# Shaping a minibinder for a Fur family regulator

Target, a Fur family transcriptional regulator from Sphingobacteriaceae: MNTIEAQAYENLLLKNGLKRTGARLQVLDVLTHRNSATSQPYLENVIGKDIDRVTLYRILKTFEEKGIIHRVLDKQGTANYAICSSSCTENHHHDEHVHFNCNNCLRVYCLDDVKIPSLKIEKGFKIEDMNLIVSGICKDCNQAN

Starting minibinder, 78 residues: QSRFERYALEILDMIERRGAGENSLSDDEYAEELMRRARRAIRSFPDEEERRRALAVIKLLIRFNLSRDLSRRIMRRI

Folding the sequences together gives this model.
């Protein structure tokens, strides 16, 4: 993690009312440099030498509550995390989440540019969050043909 | 690298001034200027892996400091 990466992560933490800690910077660095959502086992394996599981869980929970990251389950039921757009806020789910599950590499991708179609549902129901899951072959696996 | 650090700080300053209402550019003009500065910062690295890392960091700055609509305009172009 270079000086500029650390400054960008510190800016993100400050913007969200969080104190800078080495553990928080490490988690942000891992999440920032992956091109897909990051599984919890992957995080534990990469960071677990420096940060115990309880501390990692608390960091992830805090980041989710602040709207810094969001959580999505893969096909195996494993939690995956990705950094949200800057428009995400605490308990705010105006971002319509489209996720792509690759059947080949099993990675979960966040498709930030894809919009979920408008839904008409029965009166009396209030939509607070929408998540569309699409399955297929991801860009990287499709290019490897 | 000190050159990338300077460019990244300029980008952050430009973002902060926009959020404070101190920038008069239209959304399109602002997006164009910010992209120009981001590309200059990325090109300061000769190595592809360093450019990829620099791009990731610049995208992070954009995502968490600009409005959603403006961020999406910029992200699609870089």
């Amino acid at each position: 993690m270079n000086t500029i990466e650390a400054q960008a992560y510190e800016n993100l933490l400050l913007k969200n009312g969080l104190k800078r800690t080495g553990a928080r910077l490490q988690v942000l660095d891992v999440l920032t440099h992956r091109n897909s959502a990051t599984s919890q086992p992957y995080l534990e394996n990469v960071i677990g030498k420096d940060i115990d599981r309880v501390t990692l869980y608390r960091i992830l929970k805090t980041f989710e509550e602040k709207g810094i990251i969001h959580r999505v389950l893969d096909k195996q039921g494993t939690a995956n995390y990705a950094i949200c757009s800057s428009s995400c806020t605490e308990n705010h789910h105006h971002d319509e989440h489209v996720h792509f599950n690759c059947n080949n590499c099993l990675r979960v991708y966040c498709l930030d540019d894809v919009k979920i179609p408008s839904l008409k549902i029965e009166k009396g129901f209030k939509i607070e969050d929408m998540n569309l899951i699409v399955s297929g072959i991801c860009k990287d696996c499709n290019q490897a043909n | 690298q000190s050159r990338f650090e300077r460019y990244a700080l300029e980008i952050l300053d430009m973002i902060e001034r926009r959020g404070a209402g101190e920038n008069s550019l239209s959304d399109d003009e602002y997006a164009e200027e910010l992209m120009r500065r981001a590309r200059r910062a990325i090109r300061s690295f000769p190595d592809e892996e360093e450019r990829r890392r620099a791009l990731a960091v610049i995208k992070l700055l954009i995502r968490f400091n600009l409005s959603r609509d403006l961020s999406r305009r910029i992200m699609r172009r870089i």

The site ran along the target's N-terminal helix, including I4, E5, A8, Y9, N11 and L12, and extended to T32, H33, I68 and the stretch from I83 to S87. Binder helix 1 lay against target I4, while helix 3 covered most of the rest. All structures and binding outcomes were computed, and none was tested experimentally.

Each candidate was made by swapping binder residues in the template, the best design up to that point.

## 1. E5H, S67Y, S71L

With E5H, S67Y and S71L, predicted binding went down. Binder E5, in helix 1, had rested on target I4, whereas neither serine had a steady contact. The candidate could not be placed confidently, leaving its new contacts unknown.

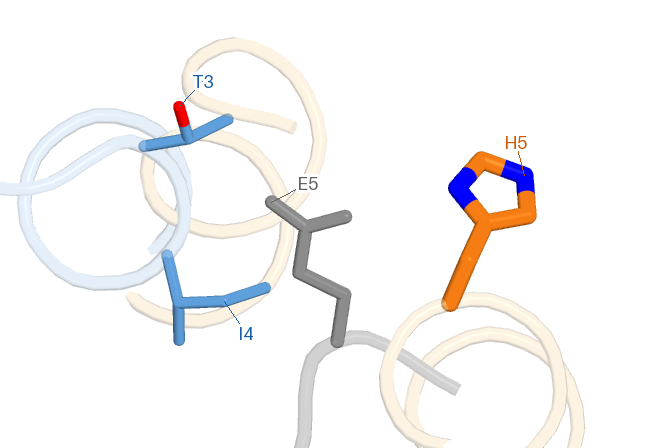
E5H near target T3 and I4, overlaid on the earlier pose, with the old side chain gray, the new one orange and target residues blue. Dashes in these pictures mark polar contacts in a single prediction; the discussion ignores those that don't recur across predictions.

## 2. E5V, S71D

For E5V and S71D, the affinity prediction pointed down, and no reliable pose emerged. Valine might seem a natural partner for target I4, but it is shorter than glutamate and less suited to a helix. S71D, in helix 4, could equally have been responsible.

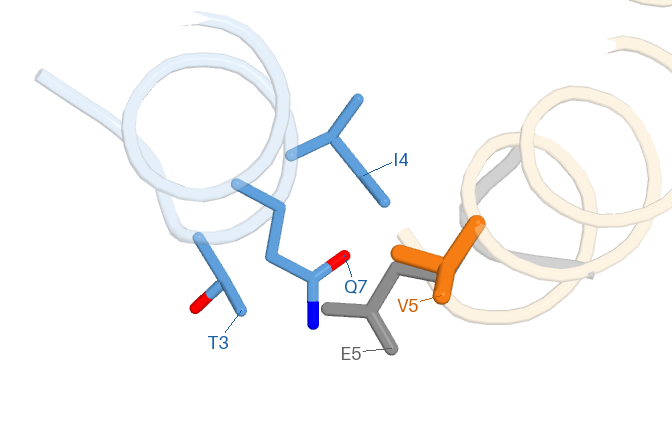
E5V on the earlier pose, near target T3, I4 and Q7.

## 3. R52H, A56F, N65Q

The R52H, A56F, N65Q candidate's modelled affinity was far lower than the template's. In helix 3, N65 had hydrogen-bonded to target N11, A56 had grazed target T32 and H33, and R52 had no steady partner. Larger side chains at 56 and 65 may have fitted poorly, though the pose was too uncertain to tell.

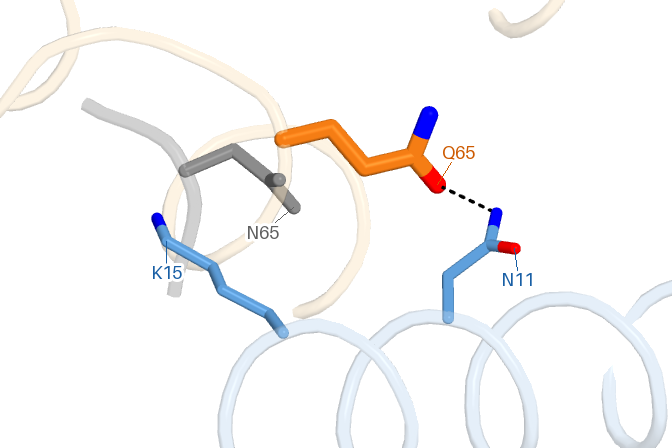
N65Q beside target N11 and K15.

## 4. L60Y, F64E, R76Q

With L60Y, F64E and R76Q, predicted binding fell sharply, leaving no dependable pose. Binder L60 had nestled against target Y9, T32 and I83, and binder F64 against target L12, I68 and I83, while R76 lacked steady contacts. Burying a charge and a hydroxyl against this mostly hydrophobic patch was probably costly.

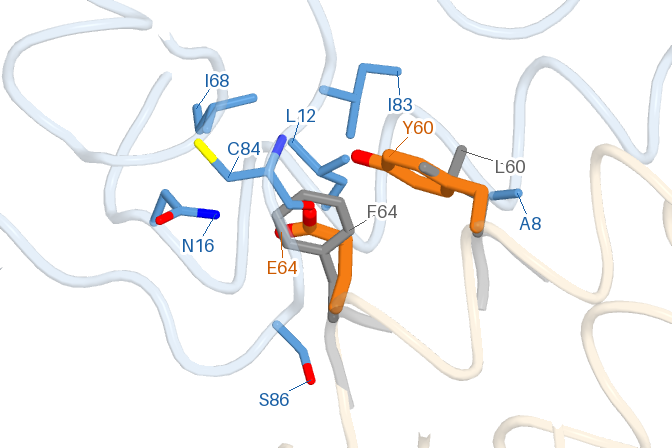
F64E and L60Y on the earlier pose, near target L12, I68 and I83.

## 5. L9F, R52K, R68F, R76A

The affinity prediction for L9F, R52K, R68F and R76A came back lower. In helix 4, R68 had only brushed target S87, whereas F68 settled against S87 and T89. Binder position 9 remained marginal, and 52 and 76 stayed unengaged. These contacts did not explain the loss.

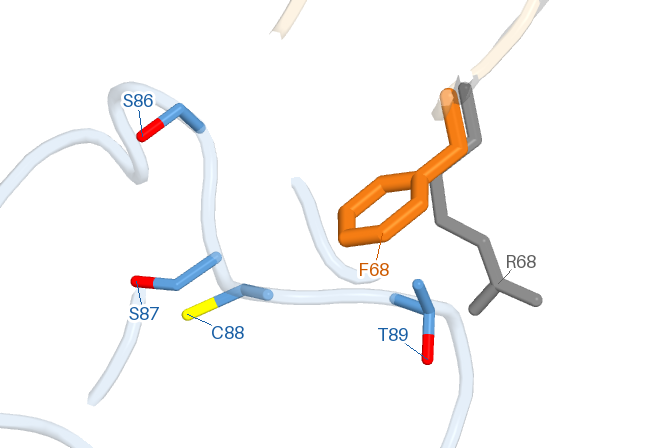
R68F near target S87 and T89, with the old binder laid onto the new pose.

## 6. A8K, F64D

The A8K, F64D candidate had far lower computed affinity and no trustworthy placement. Binder A8 had sat against target I4, and binder F64 on the hydrophobic patch. Both swaps introduced charge at nonpolar contacts, where shedding water would probably go uncompensated.

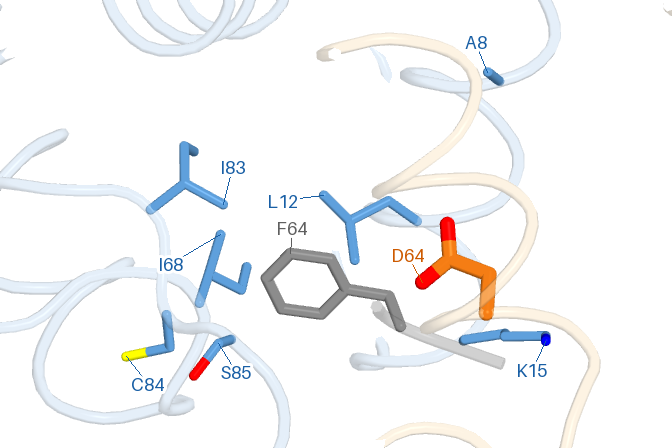
F64D near target L12, I68 and I83.

## 7. A56S, L66E

With A56S and L66E, predicted binding dropped and the pose became uncertain. Binder A56 had only skimmed target T32 and H33, and loop residue L66 had no steady target contact, so the interface offered little explanation.

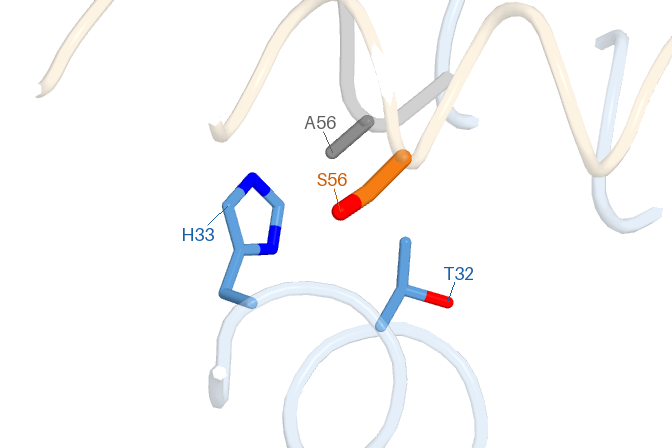
A56S beside target T32 and H33.

## 8. M14F, E16V, E49R, E50D

For M14F, E16V, E49R and E50D, the affinity prediction pointed up, and this candidate became the template. Binder V16 grazed target N11 as E16 had, and the other positions had no steady target contacts before or after. Any benefit was presumably indirect, perhaps through the binder's own packing or charge.

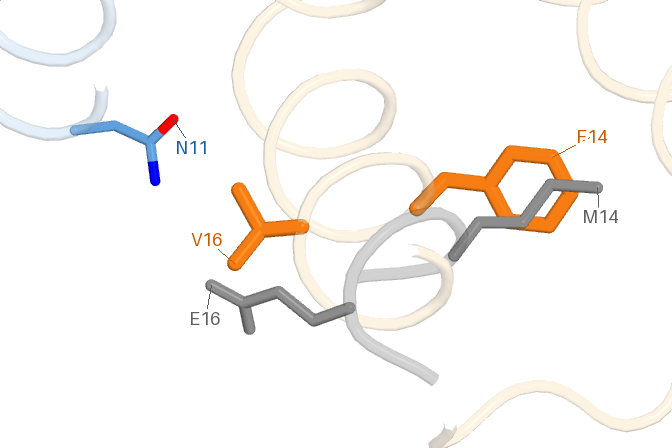
E16V and M14F with target N11.

## 9. R53S, A56Y, R63K

The R53S, A56Y, R63K candidate's modelled affinity was far below the template's. R53S removed a salt bridge to target E5. Binder Y56 gained packing and hydrogen bonds around target T32, and K63 formed a salt bridge with target D112. However, the pose shifted, and binder L60 lost target L12 and I83. The new contacts apparently could not repay those losses.

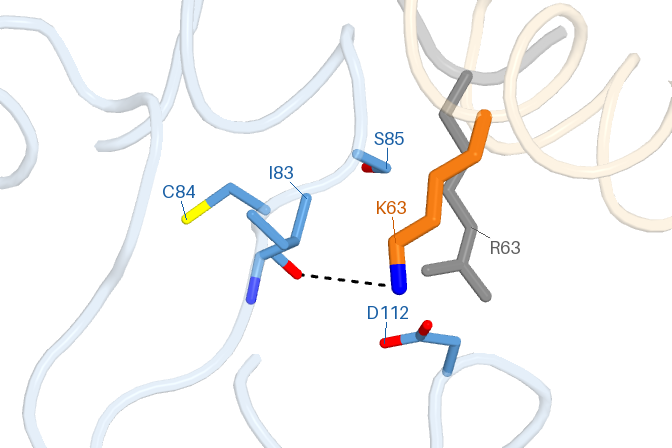
R63K near target I83, S85 and D112.

## 10. L9Y, A56S, V57Y

With L9Y, A56S and V57Y, predicted binding fell steeply. Binder L9 had leaned on target I4 and V57 on target E5, with A56 at the rim. The tyrosines may have been too bulky, but no reliable pose was available to check.

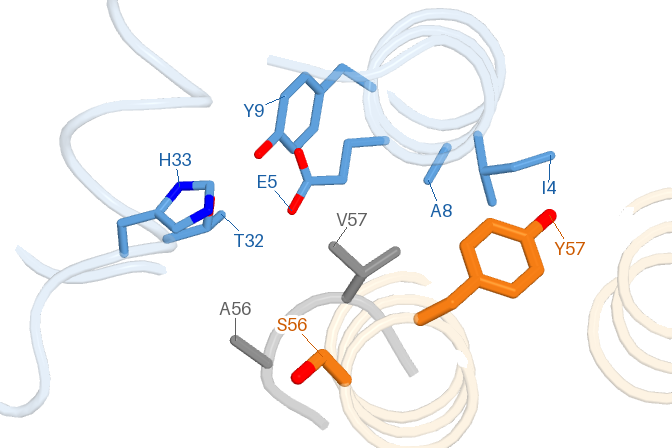
V57Y and A56S near target E5, Y9, T32 and H33.

## 11. S44A, D69E

The affinity prediction for S44A and D69E came back higher, and both swaps entered the template. Neither position steadily touched the target before or after, so contacts did not explain the gain. Alanine favors helices more than serine does and may have steadied helix 2.

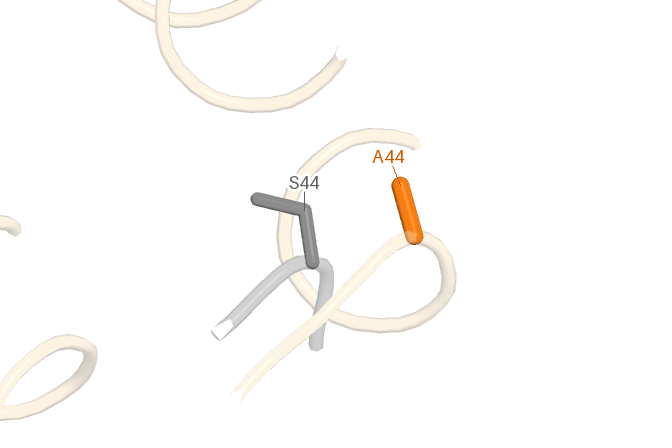
S44A, with no target residue close enough to draw.

## 12. L12S, V16L

The L12S, V16L candidate had lower computed affinity than the template. Binder L12 had lain against target Q7, a contact serine lost, while L16 met target N11 as valine had. Reduced packing at position 12 was the likelier cause, though the swaps were not separated.

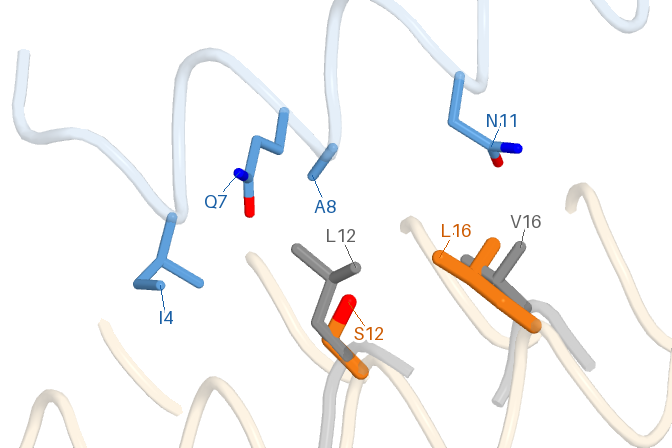
L12S and V16L near target Q7 and N11.

## 13. R63W, F64V, N65L, R68Q

With R63W, F64V, N65L and R68Q, predicted binding went far down and the pose moved. The binder lost hydrogen bonds from R63 to the target C88 backbone and from N65 to target N11, plus R68's salt bridge to target D95. The smaller V64 no longer reached target I68, and binder L60 left target I83. Both polar and hydrophobic losses plausibly contributed.

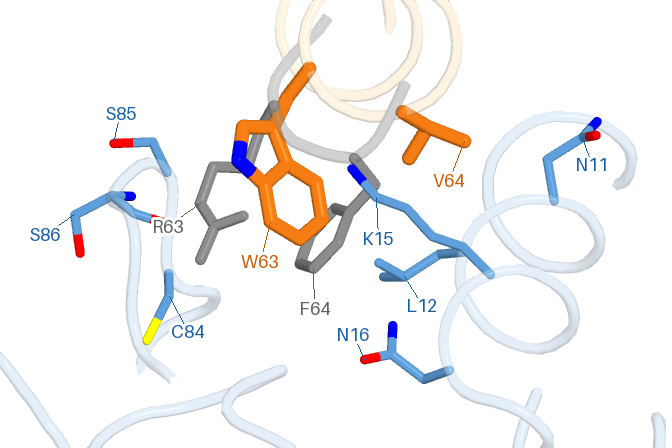
R63W and F64V near target N11, L12 and K15.

## 14. L12I, L60S, R63Q, N65V

For L12I, L60S, R63Q and N65V, the affinity prediction pointed sharply down, with no convincing pose. Serine probably could not replace binder L60 against target Y9, L12 and I83. The other swaps also altered hydrogen-bonding residues and the contact with target Q7, so blame could not be assigned.

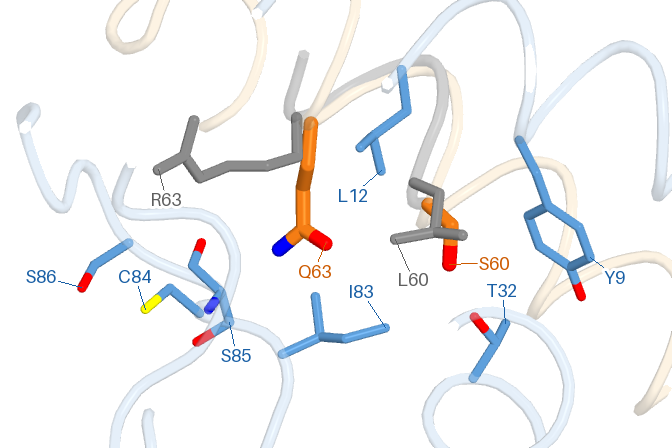
R63Q and L60S on the earlier pose, near target Y9, L12, I83 and S86.

## 15. I11T, L12I, E22K, R37M

The I11T, L12I, E22K, R37M candidate's modelled affinity was about the same as that of the template, which was retained. L12I traded packing on target Q7 for a faint touch on target I4. The other positions stayed out of steady contact.

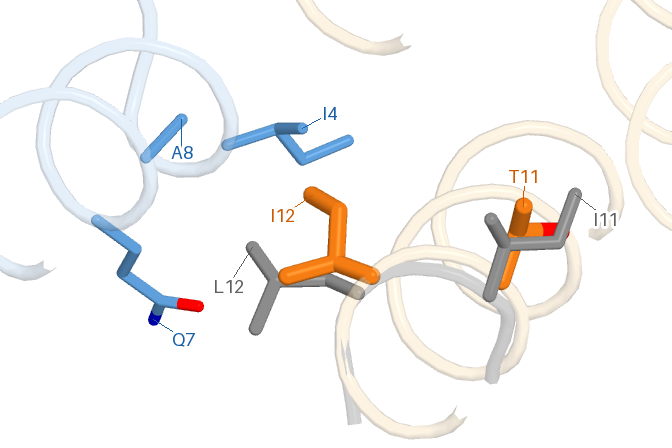
L12I and I11T near target I4, Q7 and A8.

## 16. L12I, A38I, F45A

With L12I, A38I and F45A, predicted binding went up, giving a new template. Binder position 12 moved from target Q7 onto target I4 and A8, nonpolar partners suited to isoleucine. Binder F4 gained packing on target I4 and binder E5 a hydrogen bond to target T3, although N65 lost its bond to target N11.

L12I had brought no gain with its companions in candidate 15. A38I and F45A, despite lacking target contacts, may therefore have helped seat helix 1.

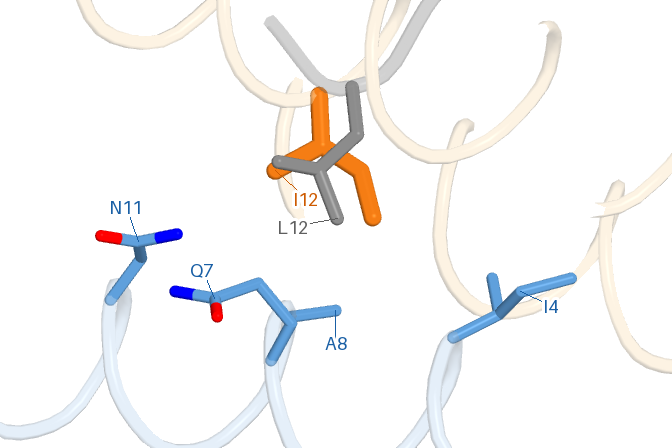
L12I near target I4, Q7, A8 and N11.

## 17. R53N, L60Y

The affinity prediction for R53N and L60Y came back far lower, and the binder's placement was unresolved. Neutral asparagine could not reproduce R53's salt bridge to target E5, and tyrosine may have crowded leucine's place against target Y9, L12 and I83.

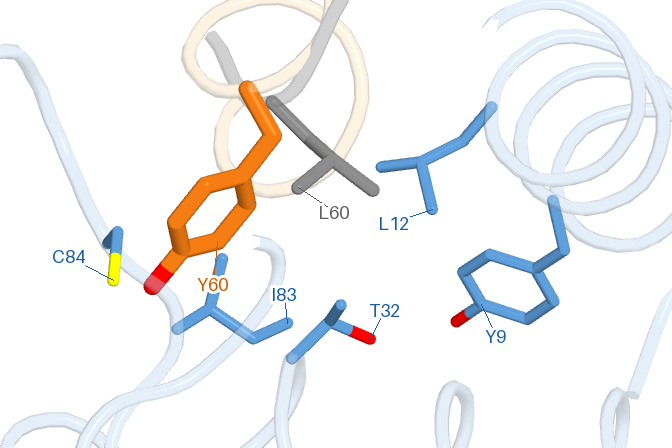
L60Y near target Y9, L12, T32 and I83.

## The resulting design and its lessons

Candidate 16 was the best overall, with a confidently modelled interface and far better predicted binding than the start. It carried L12I, M14F, E16V, A38I, S44A, F45A, E49R, E50D and D69E.

Its sequence: QSRFERYALEIIDFIVRRGAGENSLSDDEYAEELMRRIRRAIRAAPDERDRRRALAVIKLLIRFNLSRELSRRIMRRI

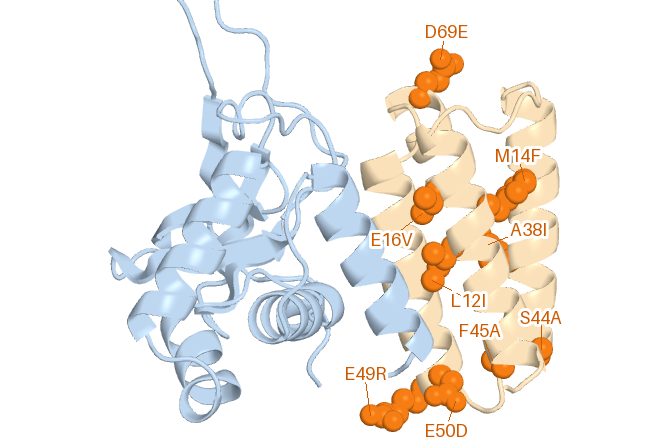
The final complex, with the target pale blue, the binder pale orange and side chains that differ from the start as orange spheres.

The predictions favored a hydrophobic face on binder helix 3: L60 against target Y9, L12 and I83, and F64 against target L12, I68 and I83, supported by binder V57 and L61. Arginines flanked that face, with R53 pairing with target E5 and R63 hydrogen-bonding to the target C84 backbone, while R68 rested on target S87.

On helix 1, the favored arrangement surrounded target I4 with binder F4, E5, a small A8 and a branched I12. Binder L9 and V16 added nonpolar packing against target Q7 and N11. Most retained swaps lay outside the interface, and every predicted gain left the contacting side chains of helix 3 unchanged.

Because swaps always came in groups, no single one was shown to be decisive. Still, the predictions argued against charge at binder positions 8 and 64, a small residue at 64, serine at 12, serine or tyrosine at 60, bulky aromatics at 56 and 57, and replacing E5 or R53.